The target is a bacterial cupin type-2 domain-containing protein.

Target sequence: MQMNAHQVPFAAALDALTAQQRFAEVFVRGSLKVELYAPRGTDAQTPHLQDEVYIVQQGSGTYLCAGDHQRFGPGDLLFAAAGVQHRFLEFTDDLAVWVVFYGPDGGEQASTRTVMGQPHHEAQL

Starting minibinder sequence: QSLRERLAQLNRNERTRQAFLQAEREDPDNPIVHSPRFKKALERLDRYAAERERVIAELRRQQQQ

Predicted structure:
């Protein structure tokens, strides 16, 4: 009854998943698309058309992105540019992340600064 | 948008297209590379690739003037 309201409860998003499809698109506005993703077993590697942000709702694991490995836990924010190889490894069986896709196909022009304002060199796609 | 700015965007699309093609080559049995979602994305990327070639050709023609 609250599908197009200003809220998507986590439990409702989780209920949209099936055993066969471990992601569900729960919000769309323009180029912004939000999914809940709860992989089980192996997270098969696939590129995506847009830049994407993960927000870890629950669970933990290792995030592989652009050849780098980093541990993550609940509340962490993760990023993958469009077309960059990424996936979750060695993750707990309760893993659930919000996935936010945004911007144009092929991604935005890379920034010379991190979210925290630190300089960083653009990884080549 | 200038042609050079458009080309920069189309170059990002082409790099993304190559990543999709690489995923197909590396694991052709992966069910995700056969999914409608993956195929629709690749169709869009193919259209960007065709546009990229036209923009490159136009920029080269302008330089020959």
């Amino acid at each position: 009854m609250q599908m197009n309201a200003h809220q998507v409860p986590f439990a409702a998003a989780l209920d949209a998943l099936t055993a066969q499809q471990r992601f569900a698109e729960v919000f769309v506005r323009g180029s912004l698309k939000v999914e809940l993703y709860a992989p089980r077993g192996t997270d098969a590697q696939t590129p995506h058309l847009q830049d994407e942000v993960y927000i870890v709702q629950q669970g933990s694991g290792t995030y592989l992105c652009a050849g780098d490995h980093q541990r993550f836990g609940p509340g962490d924010l993760l990023f993958a540019a469009a077309g960059v190889q990424h996936r979750f490894l060695e993750f707990t069986d309760d893993l659930a992340v919000w996935v936010v896709f945004y911007g144009p196909d092929g991604g935005e022009q890379a920034s010379t600064r991190t979210v925290m304002g630190q300089p960083h060199h653009e990884a080549q796609l | 948008q200038s042609l050079r700015e458009r080309l920069a965007q189309l170059n990002r699309n082409e790099r993304t297209r190559q990543a999709f093609l690489q995923a197909e080559r590396e694991d052709p049995d992966n069910p995700i590379v056969h999914s409608p979602r993956f195929k629709k994305a690749l169709e869009r990327l193919d259209r960007y690739a065709a546009e990229r070639e036209r923009v490159i050709a136009e920029l080269r023609r302008q330089q020959q003037q």

All structures and effects described here are model predictions, and none has been checked by experiment.

The first variant makes the swaps A19→L, I32→L and Y48→F in the starting binder, the initial reference. A19 lies against target P47 and G83, I32 against target A44 and T46, and Y48 hydrogen-bonds to target D105. The combination is expected to reduce affinity sharply. L19 keeps only G83, L32 moves to target Q45, and F48 lacks the hydroxyl needed to bond with D105, a plausible part of the cost.

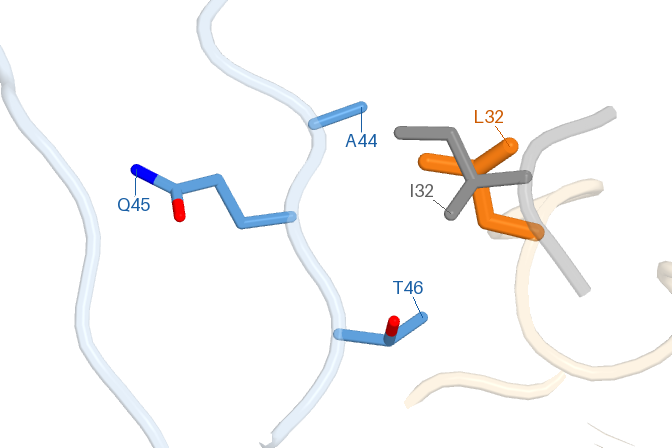
I32→L beside target A44, Q45 and T46, with the old side chain gray, the new one orange and the target blue. In every panel, a dashed line is a polar contact in that particular model; the text follows the consensus of the predictions, so the two can differ.

Next, I32→E replaces the loop residue resting on target A44 and T46, while E58→L changes a second-helix position with no stable target contact. This pair is expected to enhance affinity and becomes the reference. E32 only grazes those residues and L58 makes no lasting contact, so the interface offers no clear explanation.

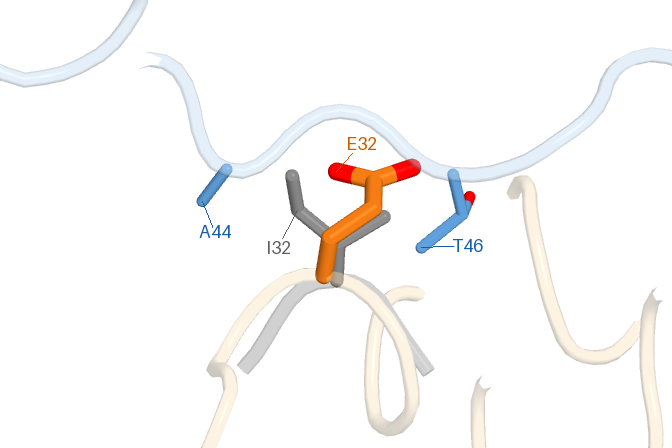
I32→E with target A44 and T46.

R12→E, A19→I and A41→Q follow. Binder R12 bonds to the target's G107 backbone and lies along its E108 and Q109; A19 meets target P47 and G83, and A41 target L49. A large reduction in affinity is expected. E12 merely brushes target G106, and its negative charge probably suits the neighborhood of E108 poorly. I19 trades G83 for target Q85, while Q41 stays on L49.

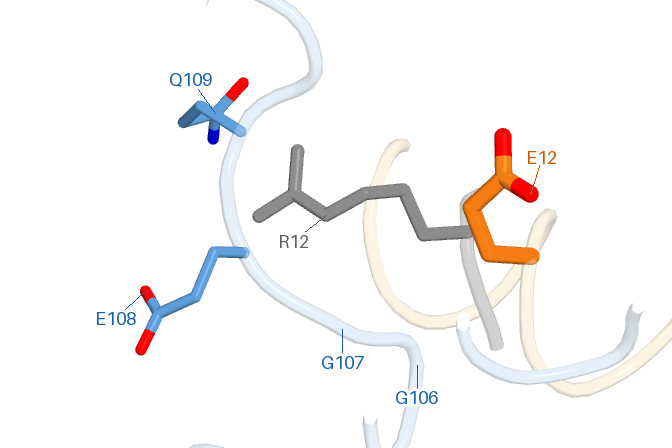
R12→E with target G106 through Q109.

Another variant combines R12→T, F20→W and R37→V. Binder R12 follows the target's G107–Q109 loop, F20 sits on target P47, H48 and L49, and R37 touches target F23 and forms a salt bridge with target E35. Affinity is expected to be greatly reduced. The binder shifts: T12 lies on target A82 and G106, W20 meets target T46, P47 and L49, and V37 loses contact. Shortening both arginines and enlarging the ring could each contribute.

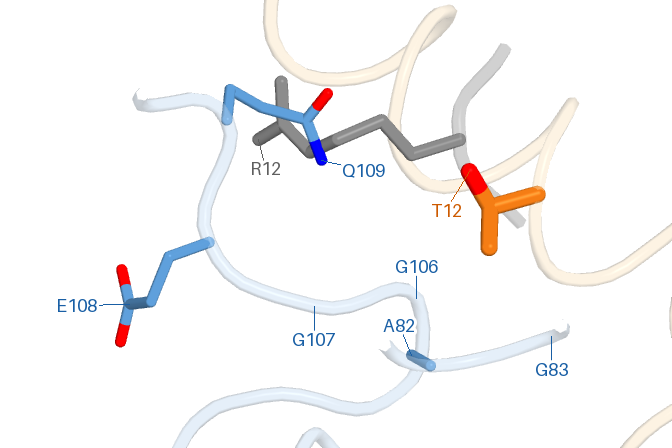
R12→T with target A82, G83 and G106 through Q109.

In the variant with R4→E, T16→V and D27→E, only T16 starts with steady contacts, on target L49 and G83. The swaps are expected to enhance affinity, and all are carried forward. V16 adds target A82 and G106, suggesting that a methyl suits this nonpolar patch better than a hydroxyl. The longer E27 reaches target R87 for a salt bridge, while E4 stays off the target. Their separate contributions are unknown.

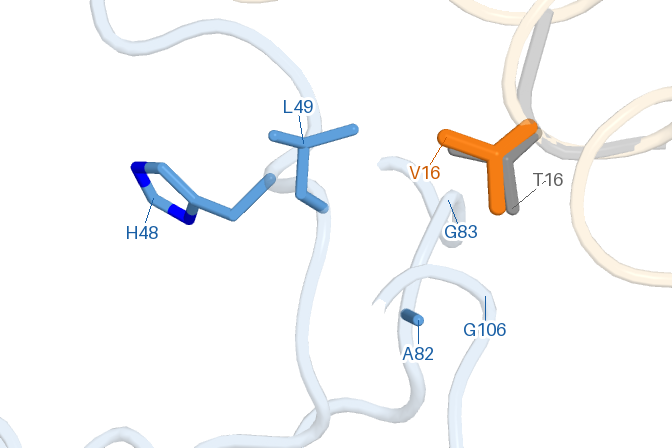
T16→V with target H48, L49, A82, G83 and G106.

R37→Q and R44→N neutralize two arginines in the binder's second helix. R37 pairs with target E35 and touches F23; R44 pairs with target D105 and rests on L49, though near the target's positive K33. Reduced affinity is expected. Q37 lets go and N44 scarcely reaches L49 or D105, so the lost salt bridges probably outweigh any relief from repulsion by K33.

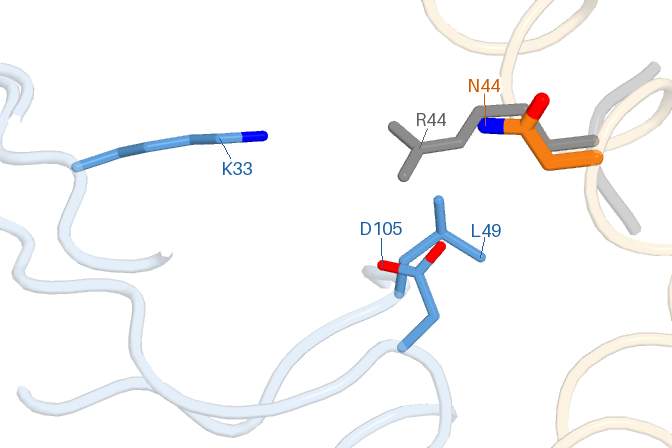
R44→N with target K33, L49 and D105.

F20→A, F38→L and R44→G shrink side chains that contact, respectively, target P47 and H48, target T46, and target L49 and D105. Together they are expected to reduce affinity severely. A20 and G44 make no stable contact, L38 just skims T46, and binder A41 leaves L49. Lost packing and the missing salt bridge are likely causes, and glycine may also weaken the helix.

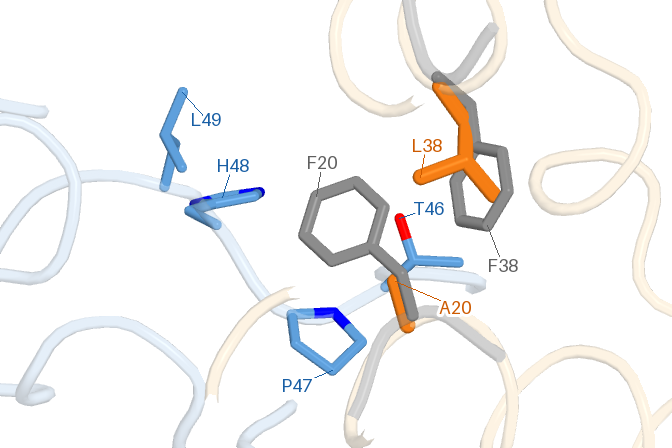
F20→A and F38→L with target T46 through L49.

Q22→R comes with two reversions, E27→D and E32→I. Binder Q22 has no steady partner, E27 pairs with target R87, and E32 grazes target A44 and T46. This variant is expected to reduce affinity. R22 adds no contact and D27 falls short of R87. I32 packs against A44 and T46 again, but binder N30 loses its hydrogen bond to the A44 backbone, so closer packing here may not compensate for lost polar contacts.

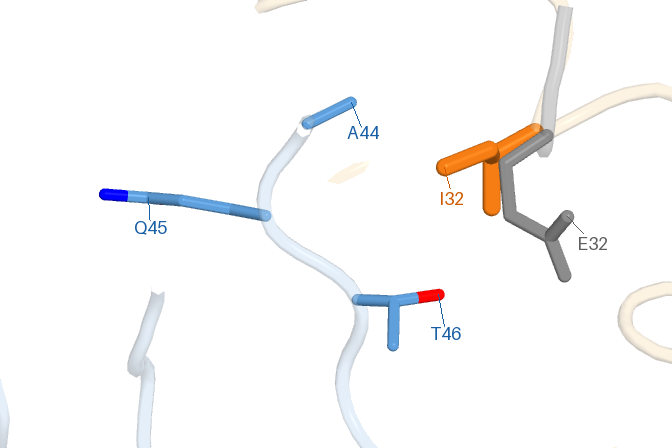
E32→I with target A44, Q45 and T46.

F20→M and A23→M alter neighboring turns of the first helix, where F20 covers target P47 and H48 and A23 lightly touches P47. Affinity is expected to stay about the same, and the reference is kept. M20 hardly reaches P47, whereas M23 spreads over target T46, P47 and Q85. The new packing may offset what the ring provided.

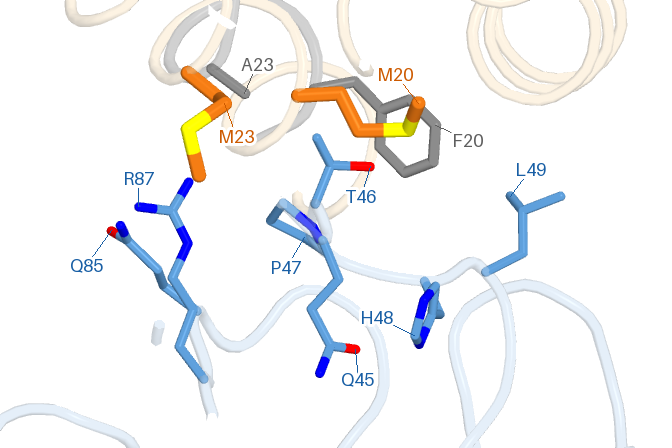
F20→M and A23→M with target Q45 through L49, Q85 and R87.

The next swaps are E32→L, F38→L and R44→E. Binder E32 skims target A44 and T46, F38 leans on T46, and R44 contacts target L49 and D105. The expected result is a steep reduction in affinity. L32 settles on A44, but L38 nearly loses T46 and E44 disengages. An acid in place of the partner of D105 is a likely liability.

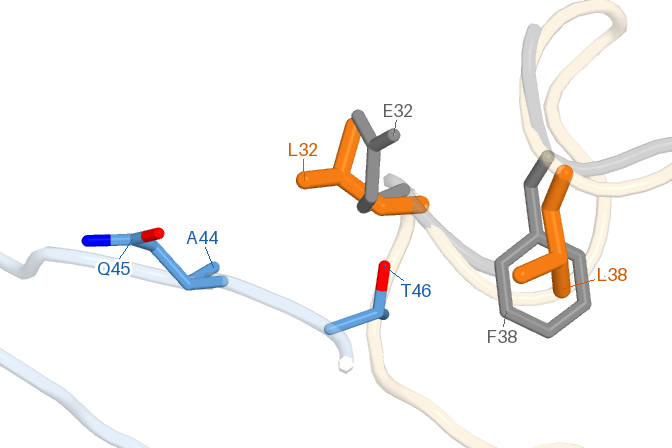
E32→L and F38→L with target A44, Q45 and T46.

R12→K is paired with E24→A. Binder R12 runs along target G106, E108 and Q109 and bonds to the G107 backbone; E24 has no steady contact. These swaps are expected to enhance affinity and enter the reference. K12 packs along G106–Q109 and bonds to the E108 backbone, while binder Q9 gains contact with target P104 and bonds to the target's D105 and G107 backbones. Lysine may keep a useful charge while making room for Q9, although A24, still off the target, could also contribute.

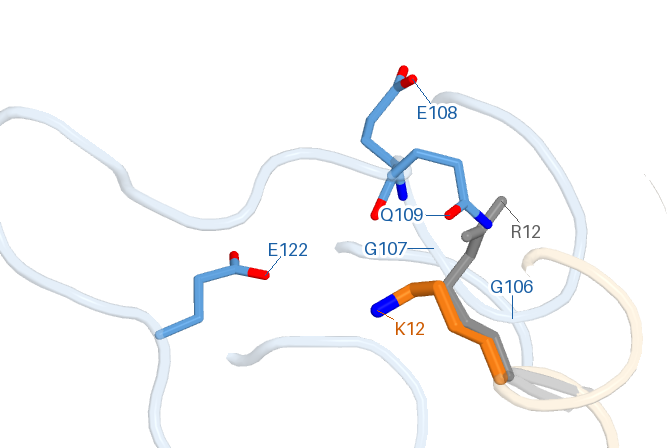
R12→K with target G106 through Q109 and E122.

A8→L and L45→Y enlarge two binder residues: A8, whose backbone bonds to target Q109, and L45, which rests on target L49. This is expected to reduce affinity considerably. Y45 keeps L49 and bonds to the target's L49 and G106 backbones, but L8 loses contact and binder Q9 loses its bonds to target G107 and Q109. The added bulk may disturb the fit along this loop.

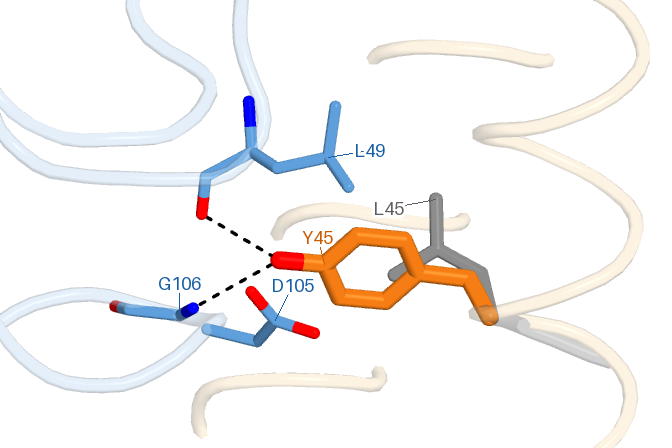
L45→Y with target L49, D105 and G106.

With Q9→R and F38→H, the residues replaced are a glutamine that touches target P104 and bonds to D105, G107 and Q109, and a ring lying on target T46. Affinity is expected to be reduced. R9 retains P104 and G107 but neither of the other bonds, and binder K12 slips off target E108. H38 hydrogen-bonds to T46, apparently without making up for the losses.

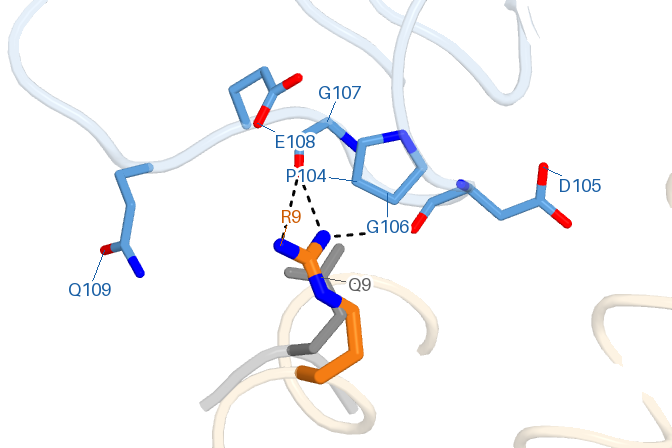
Q9→R with target P104 through Q109.

N30→H and E32→R both fall in the binder's loop, where N30 bonds to the backbone of target A44 and E32 rests on that same residue. A major reduction in affinity is expected. R32 packs against target A44 and T46 and bonds to the target's Q45 backbone, but H30 only brushes A44 and binder E27 parts from target R87. Losing the asparagine's bond or reversing the charge may unsettle the loop.

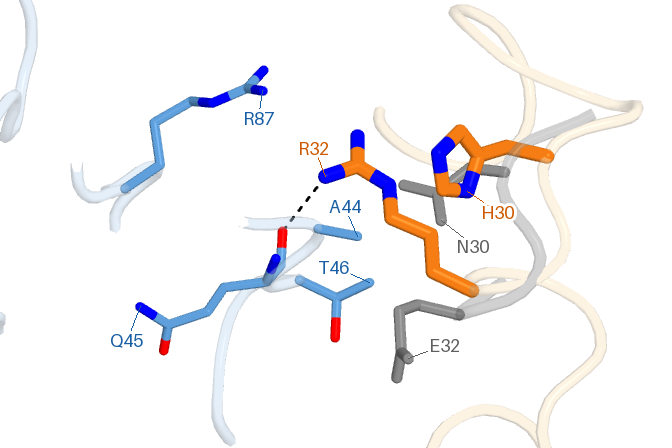
N30→H and E32→R with target A44, Q45, T46 and R87.

Q9→I and E27→K replace the glutamine bonded to target D105, G107 and Q109 and the glutamate paired with target R87. The variant is expected to reduce affinity strongly. I9 simply leans on Q109, and K27 has no stable partner. Isoleucine cannot supply glutamine's side-chain hydrogen bonds, a probable cost alongside the lost salt bridge.

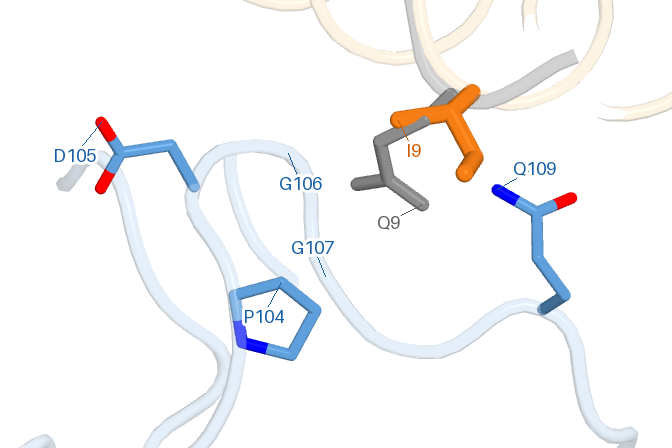
Q9→I with target P104 through G107 and Q109.

R15→A and E27→R change the binder residues touching target L125 and R87, respectively. Little change in affinity is expected, and the reference stands. A15 still touches L125, while R27 puts a positive charge near R87. Unless A15 compensates, this suggests that the salt bridge is dispensable and that Q9→I accounts for much of the preceding loss.

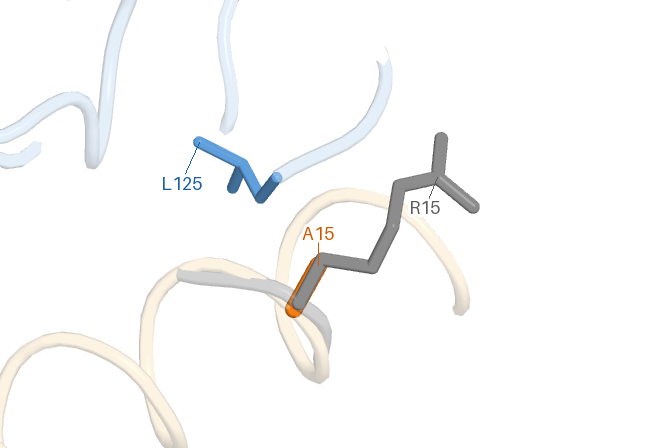
R15→A with target L125.

The best design overall carries R4→E, R12→K, T16→V, E24→A, D27→E, I32→E and E58→L. It is expected to enhance affinity greatly over the start, and its interface is predicted with confidence.

Final sequence: QSLEERLAQLNKNERVRQAFLQAAREEPDNPEVHSPRFKKALERLDRYAAERERVIALLRRQQQQ

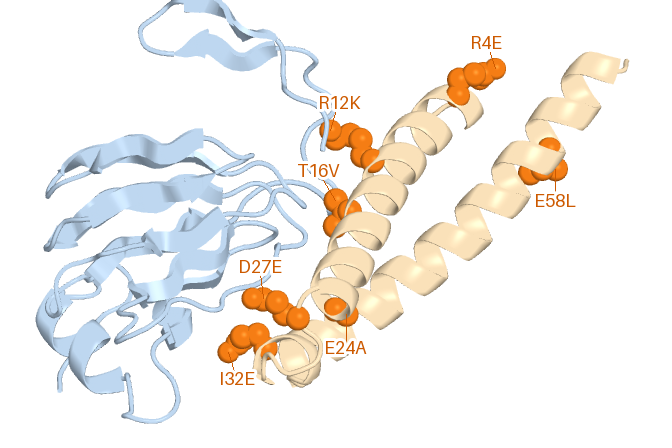
The final complex, with the target pale blue, the binder pale orange and side chains that differ from the start as orange spheres.

The predictions favor a binder that follows the target's P104–Q109 loop with polar side chains, though combined swaps leave individual roles uncertain. Glutamine at binder position 9, lysine at 12, asparagine at 13 and tyrosine at 48 supply hydrogen bonds there. Arginines at binder positions 37 and 44 complement target E35 and D105. The target's T46–L49 stretch and A82–G83 favor nonpolar partners: valine at binder position 16, phenylalanine at 20 and 38, alanine at 19 and 41, and leucine at 45. Methionines at 20 and 23 together are a comparable alternative.

In the binder's loop, the predictions favor asparagine at 30 and glutamate at 32 beside target A44, while the salt bridge from 27 to target R87 appears optional. They argue against acids at binder positions 12 and 44, replacing Q9, R37 or R44, stripping away the packing around position 20, and adding bulk at 8, 19, 41 or 45.